A row of strands with exposed hydrophobic side chains, bordered by helices and charged residues, formed the surface that an 83-residue minibinder covered on its target, a bacterial DUF4143 domain-containing protein. The binder laid its first and third helices against this surface, ran a long loop around it and paired a short strand with one of the target's.

Target sequence: MELRFIRDSQGREVDFVLVKDGKPEFAVECKRGEQSLSDNIRYFAARSGIPHFYQVHTGMKDYEVPAARARVMPVTAFAGVLGV

Starting binder sequence: SRREKRRILLNFIEASLELQQGPPASLKALSAEPLPGIPPDIVTGDAVEYARARAATLTSDPARQERIVRAYEELAELLRRLQ

Structure prediction before any mutation:
């Protein structure tokens, strides 16, 4: 497994993409607060085949945004995604 | 332990948020082979090395730089162990 950054020519990025066996598995963007889904996640969801996007925060809200293959969730839920 | 794994995640989130407050780094030496499903105009490379480069533009304090980079390294190591 490896962690990769992704960034376009206009500076859009997410915090990392997890790559397993040479294939992207999911991307992660961190926010301090409970914000709506990042425009960067929406952009990369539309431009790539990355299967899952996670916007991880220190608050409580946990919901899916299926159009972007995304879930906005607390860090405690994200620990569950990682199997920790 | 579960507490240690959660501490690693929280440290990573704080390091990532700290880097987001600073300027982006140059990608010149950091790009790597393209990934399947990601268009070639989207640059990719090692996230730990990108964090190192960003930390160096964020601060000149080596202790602060090392703390940020170590948070990324610990997460990468954790994920390798979880398979």
């Amino acid at each position: 497994m490896e962690l990769r950054f992704i960034r376009d020519s206009q500076g859009r990025e997410v915090d990392f993409v997890l790559v397993k066996d040479g294939k992207p598995e999911f991307a992660v963007e961190c926010k301090r607060g409970e914000q709506s889904l990042s425009d960067n996640i929406r952009y990369f969801a539309a431009r790539s085949g990355i299967p899952h996007f996670y916007q991880v925060h220190t608050g409580m809200k946990d919901y899916e945004v299926p159009a972007a293959r995304a879930r906005v969730m607390p860090v405690t839920a994200f620990a569950g995604v990682l199997g920790v | 332990s579960r507490r240690e794994k959660r501490r690693i995640l929280l440290n990573f989130i704080e390091a990532s948020l700290e880097l987001q407050q600073g300027p982006p780094a140059s990608l010149k030496a950091l790009s790597a082979e393209p990934l399947p499903g990601i268009p070639p105009d989207i640059v990719t490379g090692d996230a730990v090395e990108y964090a190192r480069a960003r930390a160096a533009t964020l601060t000149s304090d080596p202790a602060r730089q090392e703390r940020i980079v170590r948070a990324y390294e610990e997460l990468a190591e954790l994920l390798r162990r979880l398979q």

All structures and effects on binding described here came from a prediction model, so they are presumably sensible estimates, not measurements. Each variant was made from the running best, initially the starting binder, and compared with it.

The first variant, Phe12Trp in the binder's first helix, left predicted affinity about the same. Phenylalanine had rested against the target's Phe16 and Cys30, and tryptophan kept both while also reaching Val28. The larger ring apparently fitted, but its extra reach brought no clear benefit, and the change was not kept.

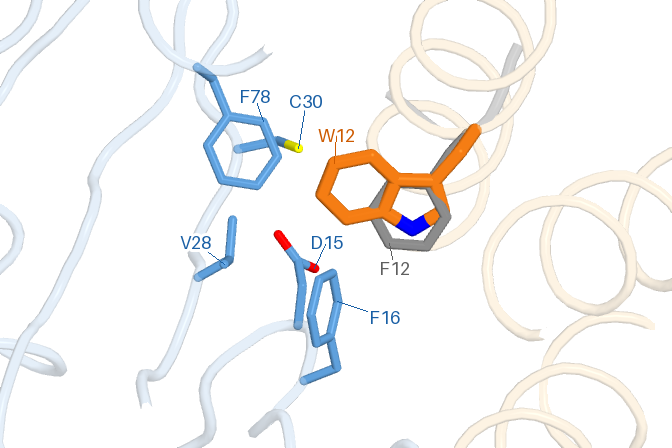
Phe12Trp, with the old side chain in gray, the new one in orange and target residues including Phe16, Val28 and Cys30 in blue. Dashes in these pictures mark polar contacts in a single prediction; some don't hold up in repeat predictions, and the text doesn't count them.

With Ser16Phe, one turn along the same helix, predicted affinity fell sharply. Serine had hydrogen-bonded to the target's Asp15 and touched Cys30, whereas phenylalanine only leaned on Asp15. The binder's Gln20 also lost its hydrogen bond to that aspartate, and its Leu17 left the target's Lys31. The ring was probably too bulky for the site and displaced its neighbors.

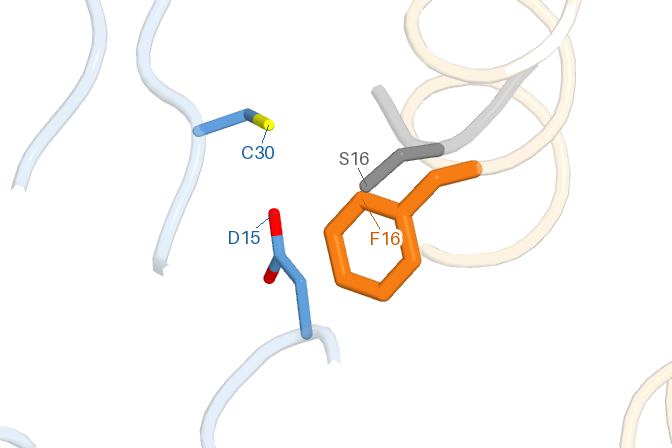
Ser16Phe beside the target's Asp15 and Cys30.

Leu78Ala, in the third helix, made little difference to predicted binding. Neither side chain had a steady contact with the target, which may explain why trimming the leucine was tolerated, even though some packing elsewhere loosened. The starting binder remained the running best.

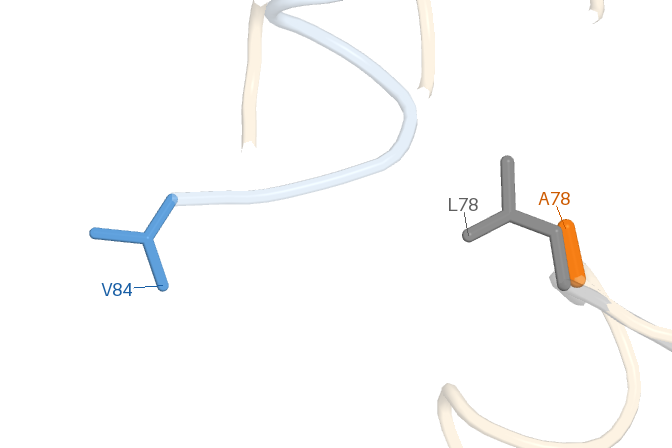
Leu78Ala, shown with the target's Val84.

The modelled interaction was about as strong after Lys5Leu, early in the first helix. Lysine had touched the target's Val84, and leucine extended this to Ala79 and Leu82. However, the binder's Leu9 let go of those same two residues. Hydrophobic contact seemed to have passed from one side chain to another without a net gain.

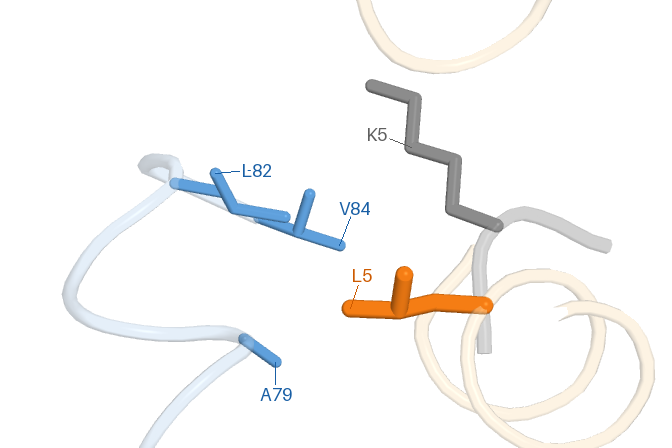
Lys5Leu with Ala79, Leu82 and Val84 of the target.

Leu75Phe, in the third helix, was predicted to bind far better and became the running best. Leucine had lain against the target's Leu3 and Phe16, while phenylalanine met Leu3 and Leu82. The binder's first helix adjusted too: its Phe12 traded the target's Cys30 for Leu3, its Arg6 hydrogen-bonded to the backbone of the target's Val84, and its packing against the target's Val75 loosened. The larger, flat side chain plausibly filled this hydrophobic patch better and helped reseat the helices.

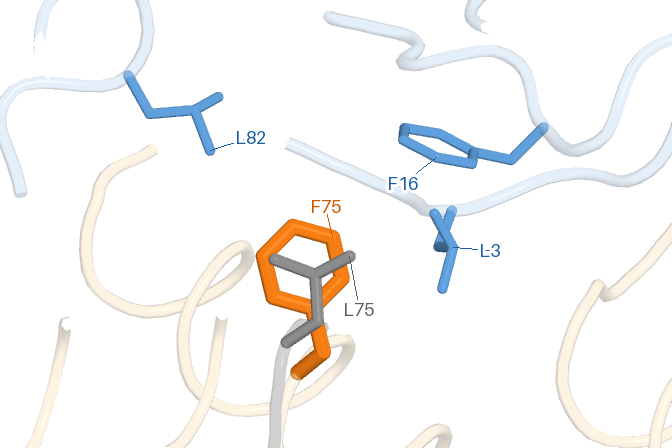
Leu75Phe among the target's Leu3, Phe16 and Leu82.

On that background, Ser16Val increased predicted affinity and was carried forward as well. The serine now only grazed the target's Asp15 and Cys30, whereas valine settled against both and against Phe16. Considered with the earlier phenylalanine at this position, this suggested a small recess, with room for a compact hydrophobic group but not for an aromatic ring.

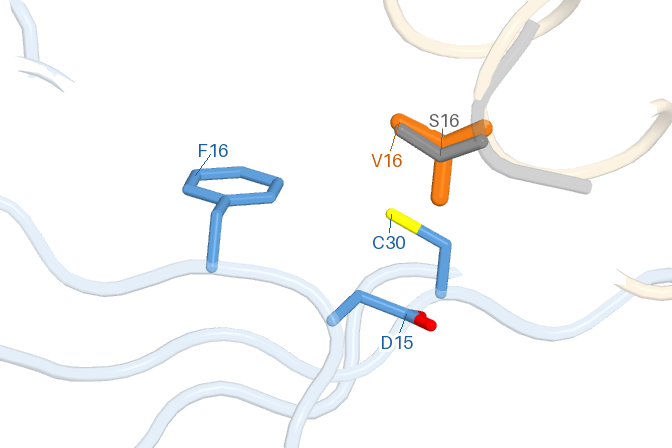
Ser16Val with the target's Asp15, Phe16 and Cys30.

In the binder's short strand, Val43Phe left predicted affinity essentially unchanged. Both residues made a backbone hydrogen bond with the target's Arg7, and the ring added contact with its Asp8 and Ser9. These polar neighbors probably offered little reward for more hydrophobic surface.

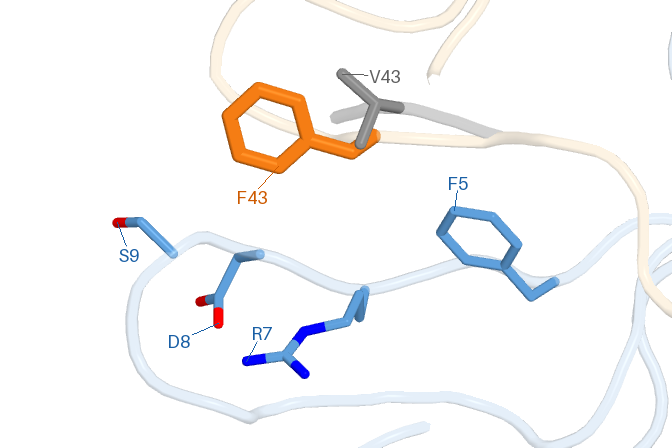
Val43Phe near target residues Phe5, Arg7, Asp8 and Ser9.

Tyr50Ala, in the second helix, was predicted to bind about as well as the running best. Alanine still touched the target's Phe5 but could not replace tyrosine's hydrogen bond to Glu13. Meanwhile, the binder's Glu33 and Leu35 gained contacts with the target's Arg4. Either the lost bond contributed little or the adjusted loop made up for it.

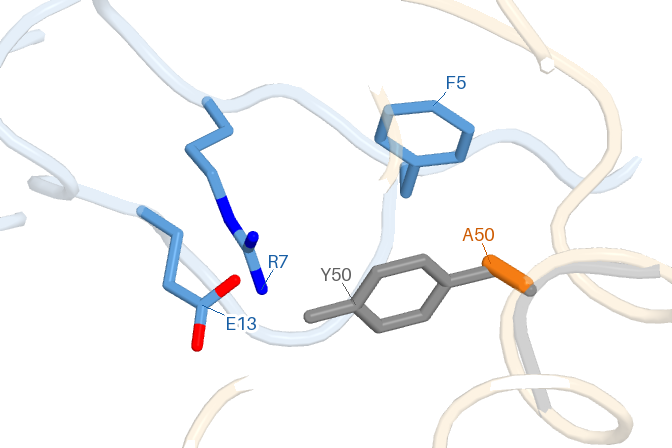
Tyr50Ala with the target's Phe5, Arg7 and Glu13.

Predicted affinity held steady with Leu35Met in the long loop. Leucine had touched the target's Pro24, and the longer methionine reached Val19 and Lys23 as well. Holding a flexible side chain in place has a cost, which may have offset the added packing.

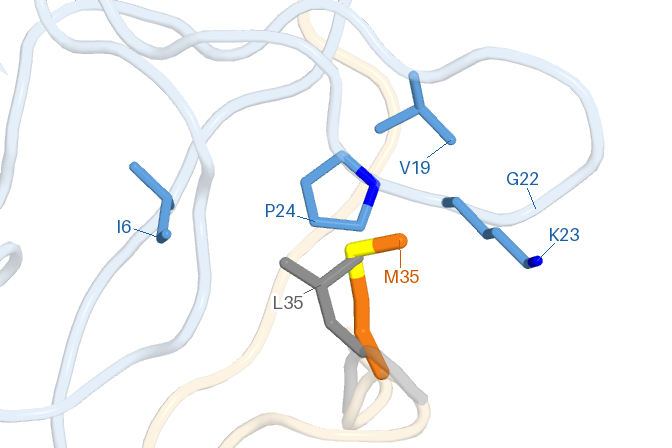
Leu35Met alongside Val19, Lys23 and Pro24 of the target.

Phe75Asp, back in the third helix, made the modelled interaction far weaker. Phenylalanine had packed against the target's Leu3 and Leu82. With aspartate, the binder could not be placed reliably, so its new contacts were unknown. The likely cause was the cost of burying a charge among hydrophobic side chains, and phenylalanine stayed.

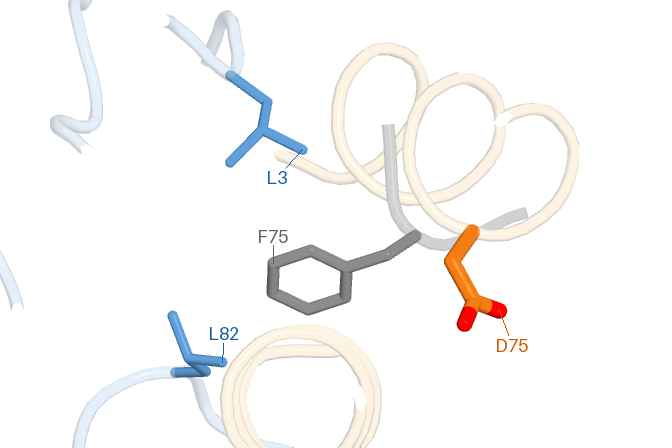
Phe75Asp laid onto the earlier design's pose, with the target's Leu3 and Leu82.

Predicted affinity decreased with Gly45Gln in the binder's strand. The backbone hydrogen bond to the target's Phe5 survived, but glutamine added no contact, and the binder's Ala32 slipped off that phenylalanine. Glycine can adopt backbone angles that strain other residues, so a side chain may have made the strand pairing less comfortable.

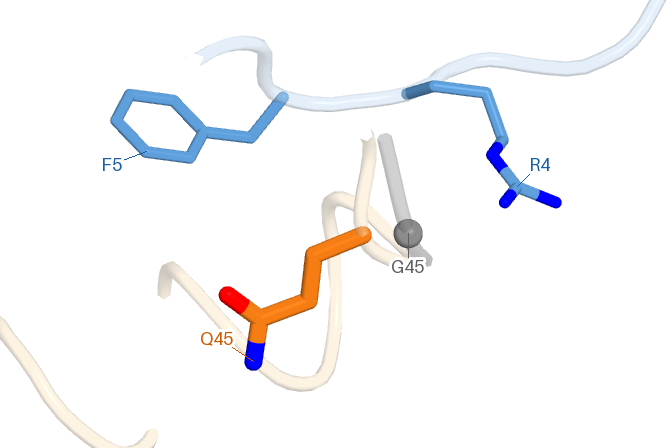
Gly45Gln next to the target's Arg4 and Phe5.

The loop change Leu27Trp had no clear effect on predicted binding. Leucine had covered the target's Phe5 and Arg7, while tryptophan touched only Arg7. The binder's Leu30 moved onto the target's Phe5, perhaps making up the difference.

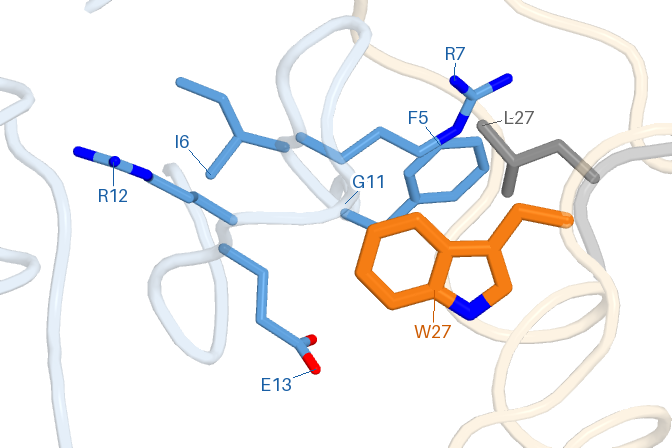
Leu27Trp with target residues including Phe5, Arg7 and Glu13.

Phe12Trp, now made in the presence of Ser16Val/Leu75Phe, was predicted to bind worse. Phenylalanine had contacted the target's Leu3 and Phe16, and tryptophan exchanged Leu3 for Cys30. The binder's Ile13 lost the target's Cys30, and its Val16 lost the target's Phe16. A change that had been neutral in the starting binder thus seemed to crowd the repacked interface, showing how an outcome can depend on neighboring residues.

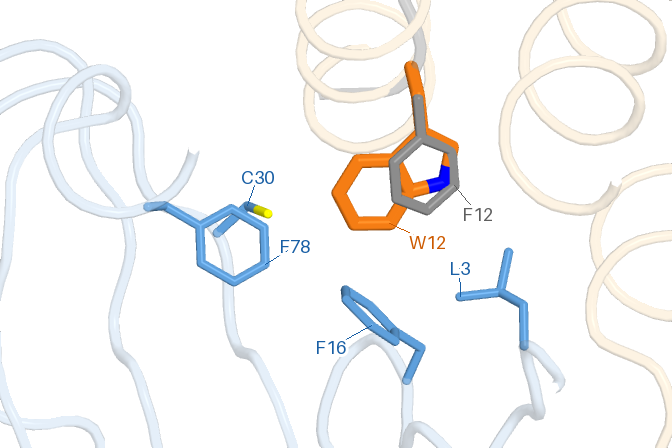
Phe12Trp among the target's Leu3, Phe16, Cys30 and Phe78.

After Ile38Ala in the long loop, predicted affinity stayed roughly level. Alanine touched the target's Ser48 as isoleucine had, so the extra bulk appeared dispensable. Nearby, the binder's Asp41 gave up a salt bridge with the target's Arg47 and gained a hydrogen bond to the target's Ser9.

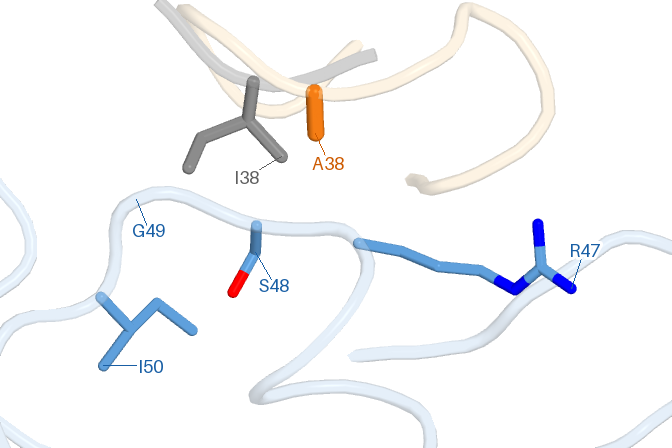
Ile38Ala beside the target's Arg47, Ser48, Gly49 and Ile50.

Leu10Ile, in the first helix, neither strengthened nor weakened the modelled interaction appreciably. Leucine had merely brushed the target's Val75, and isoleucine made no lasting contact. There was probably little to lose at this marginal position.

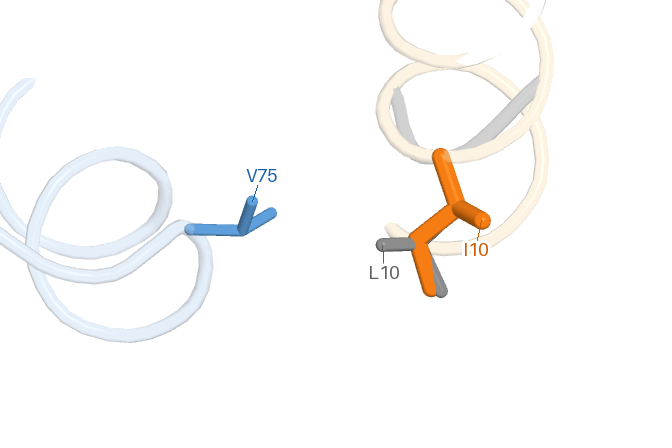
Leu10Ile, shown with the target's Val75.

With Gly45Leu in the strand, predicted affinity fell. Leucine preserved the backbone hydrogen bond to the target's Phe5 and even packed against that residue, but the binder's Thr44 lost its hydrogen bond to the target's Arg4, and some loop contacts loosened. Since a polar and a hydrophobic replacement had both fared worse, glycine's small size or backbone freedom was probably what mattered.

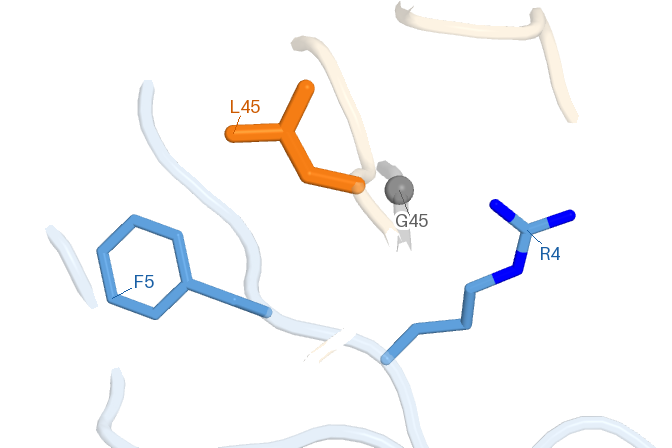
Gly45Leu with Arg4 and Phe5 of the target.

The variant carrying Leu35Ile in the loop was predicted to bind much like the running best. Isoleucine kept the contact with the target's Pro24 and added Ile6, from which the binder's Thr44 withdrew. Like methionine before it, isoleucine suggested that this site accepted several hydrophobic shapes without a strong preference.

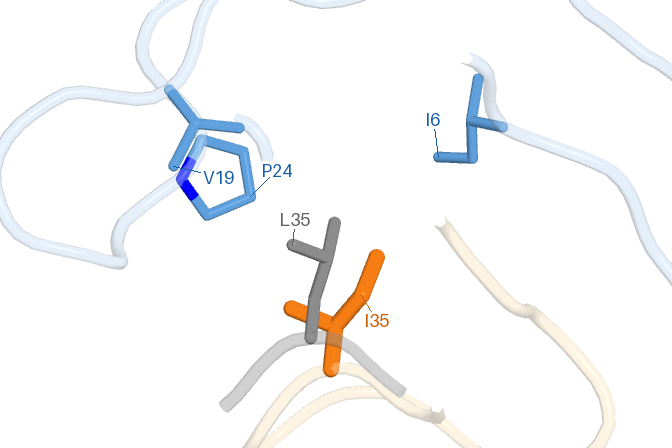
Leu35Ile near the target's Ile6, Val19 and Pro24.

Arg54Lys, in the second helix, left predicted affinity about where it was. Both side chains formed a salt bridge with the target's Glu13, so either positively charged group seemed to serve.

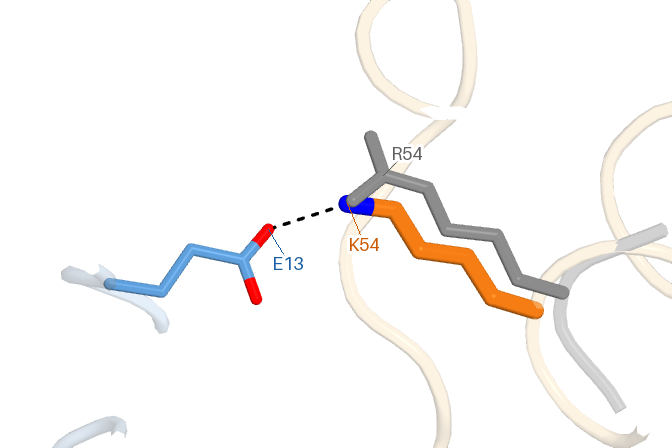
Arg54Lys with the target's Glu13.

The modelled interaction was similar in strength with Thr44Ser in the strand. Threonine had hydrogen-bonded to the target's Arg4 and packed against Arg4 and Ile6. Serine, lacking the methyl group, lost that packing but still bonded to Arg4 and also reached the backbone of the target's Phe5. The polar gains may have balanced the loss, and threonine stayed.

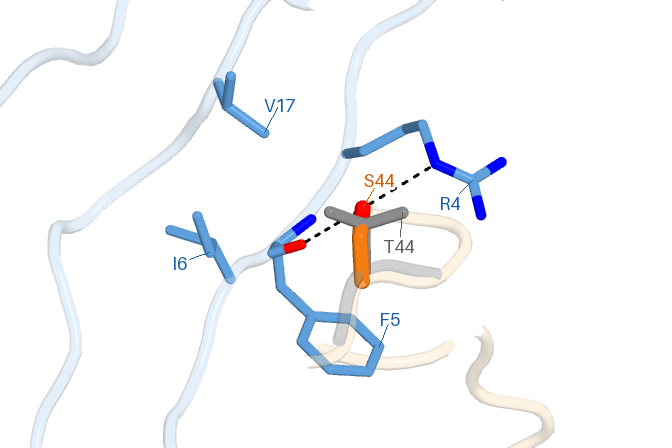
Thr44Ser among the target's Arg4, Phe5, Ile6 and Val17.

The best design overall carried Ser16Val/Leu75Phe. It was predicted to bind far better than the starting binder, and its interface was modelled with confidence.

Final binder sequence: SRREKRRILLNFIEAVLELQQGPPASLKALSAEPLPGIPPDIVTGDAVEYARARAATLTSDPARQERIVRAYEEFAELLRRLQ

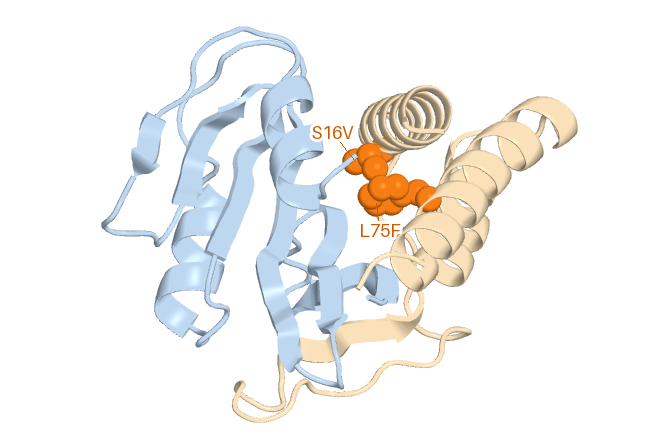
The final complex, with the target in pale blue, the binder in pale orange and the binder's Val16 and Phe75 side chains as orange spheres.

Against this target, the predictions favored a closely fitted hydrophobic core over its Leu3, Phe16, Cys30 and Leu82. Of the residues tried, phenylalanine served best at binder position 75, compact valine at 16 and, once those were present, phenylalanine at 12. The binder's Leu9, Ile13, Leu17 and Leu79 completed this surface, although they were never varied. The other main element was backbone pairing of binder positions 43 and 45 with the target's Arg7 and Phe5, with glycine preferred at 45. Around these regions, the binder's Glu14, Gln20 and Arg54 supplied polar partners for the target's Arg32, Asp15 and Glu13, respectively.

The predictions argued against a negative charge at binder position 75, a large ring at 16, tryptophan at 12 in the repacked core, and a sizeable side chain at 45. Changes in the loop and at the rim were tolerated but brought no clear gain, even when they added contacts. Predicted affinity benefited most from hydrophobic side chains sized to fit the core.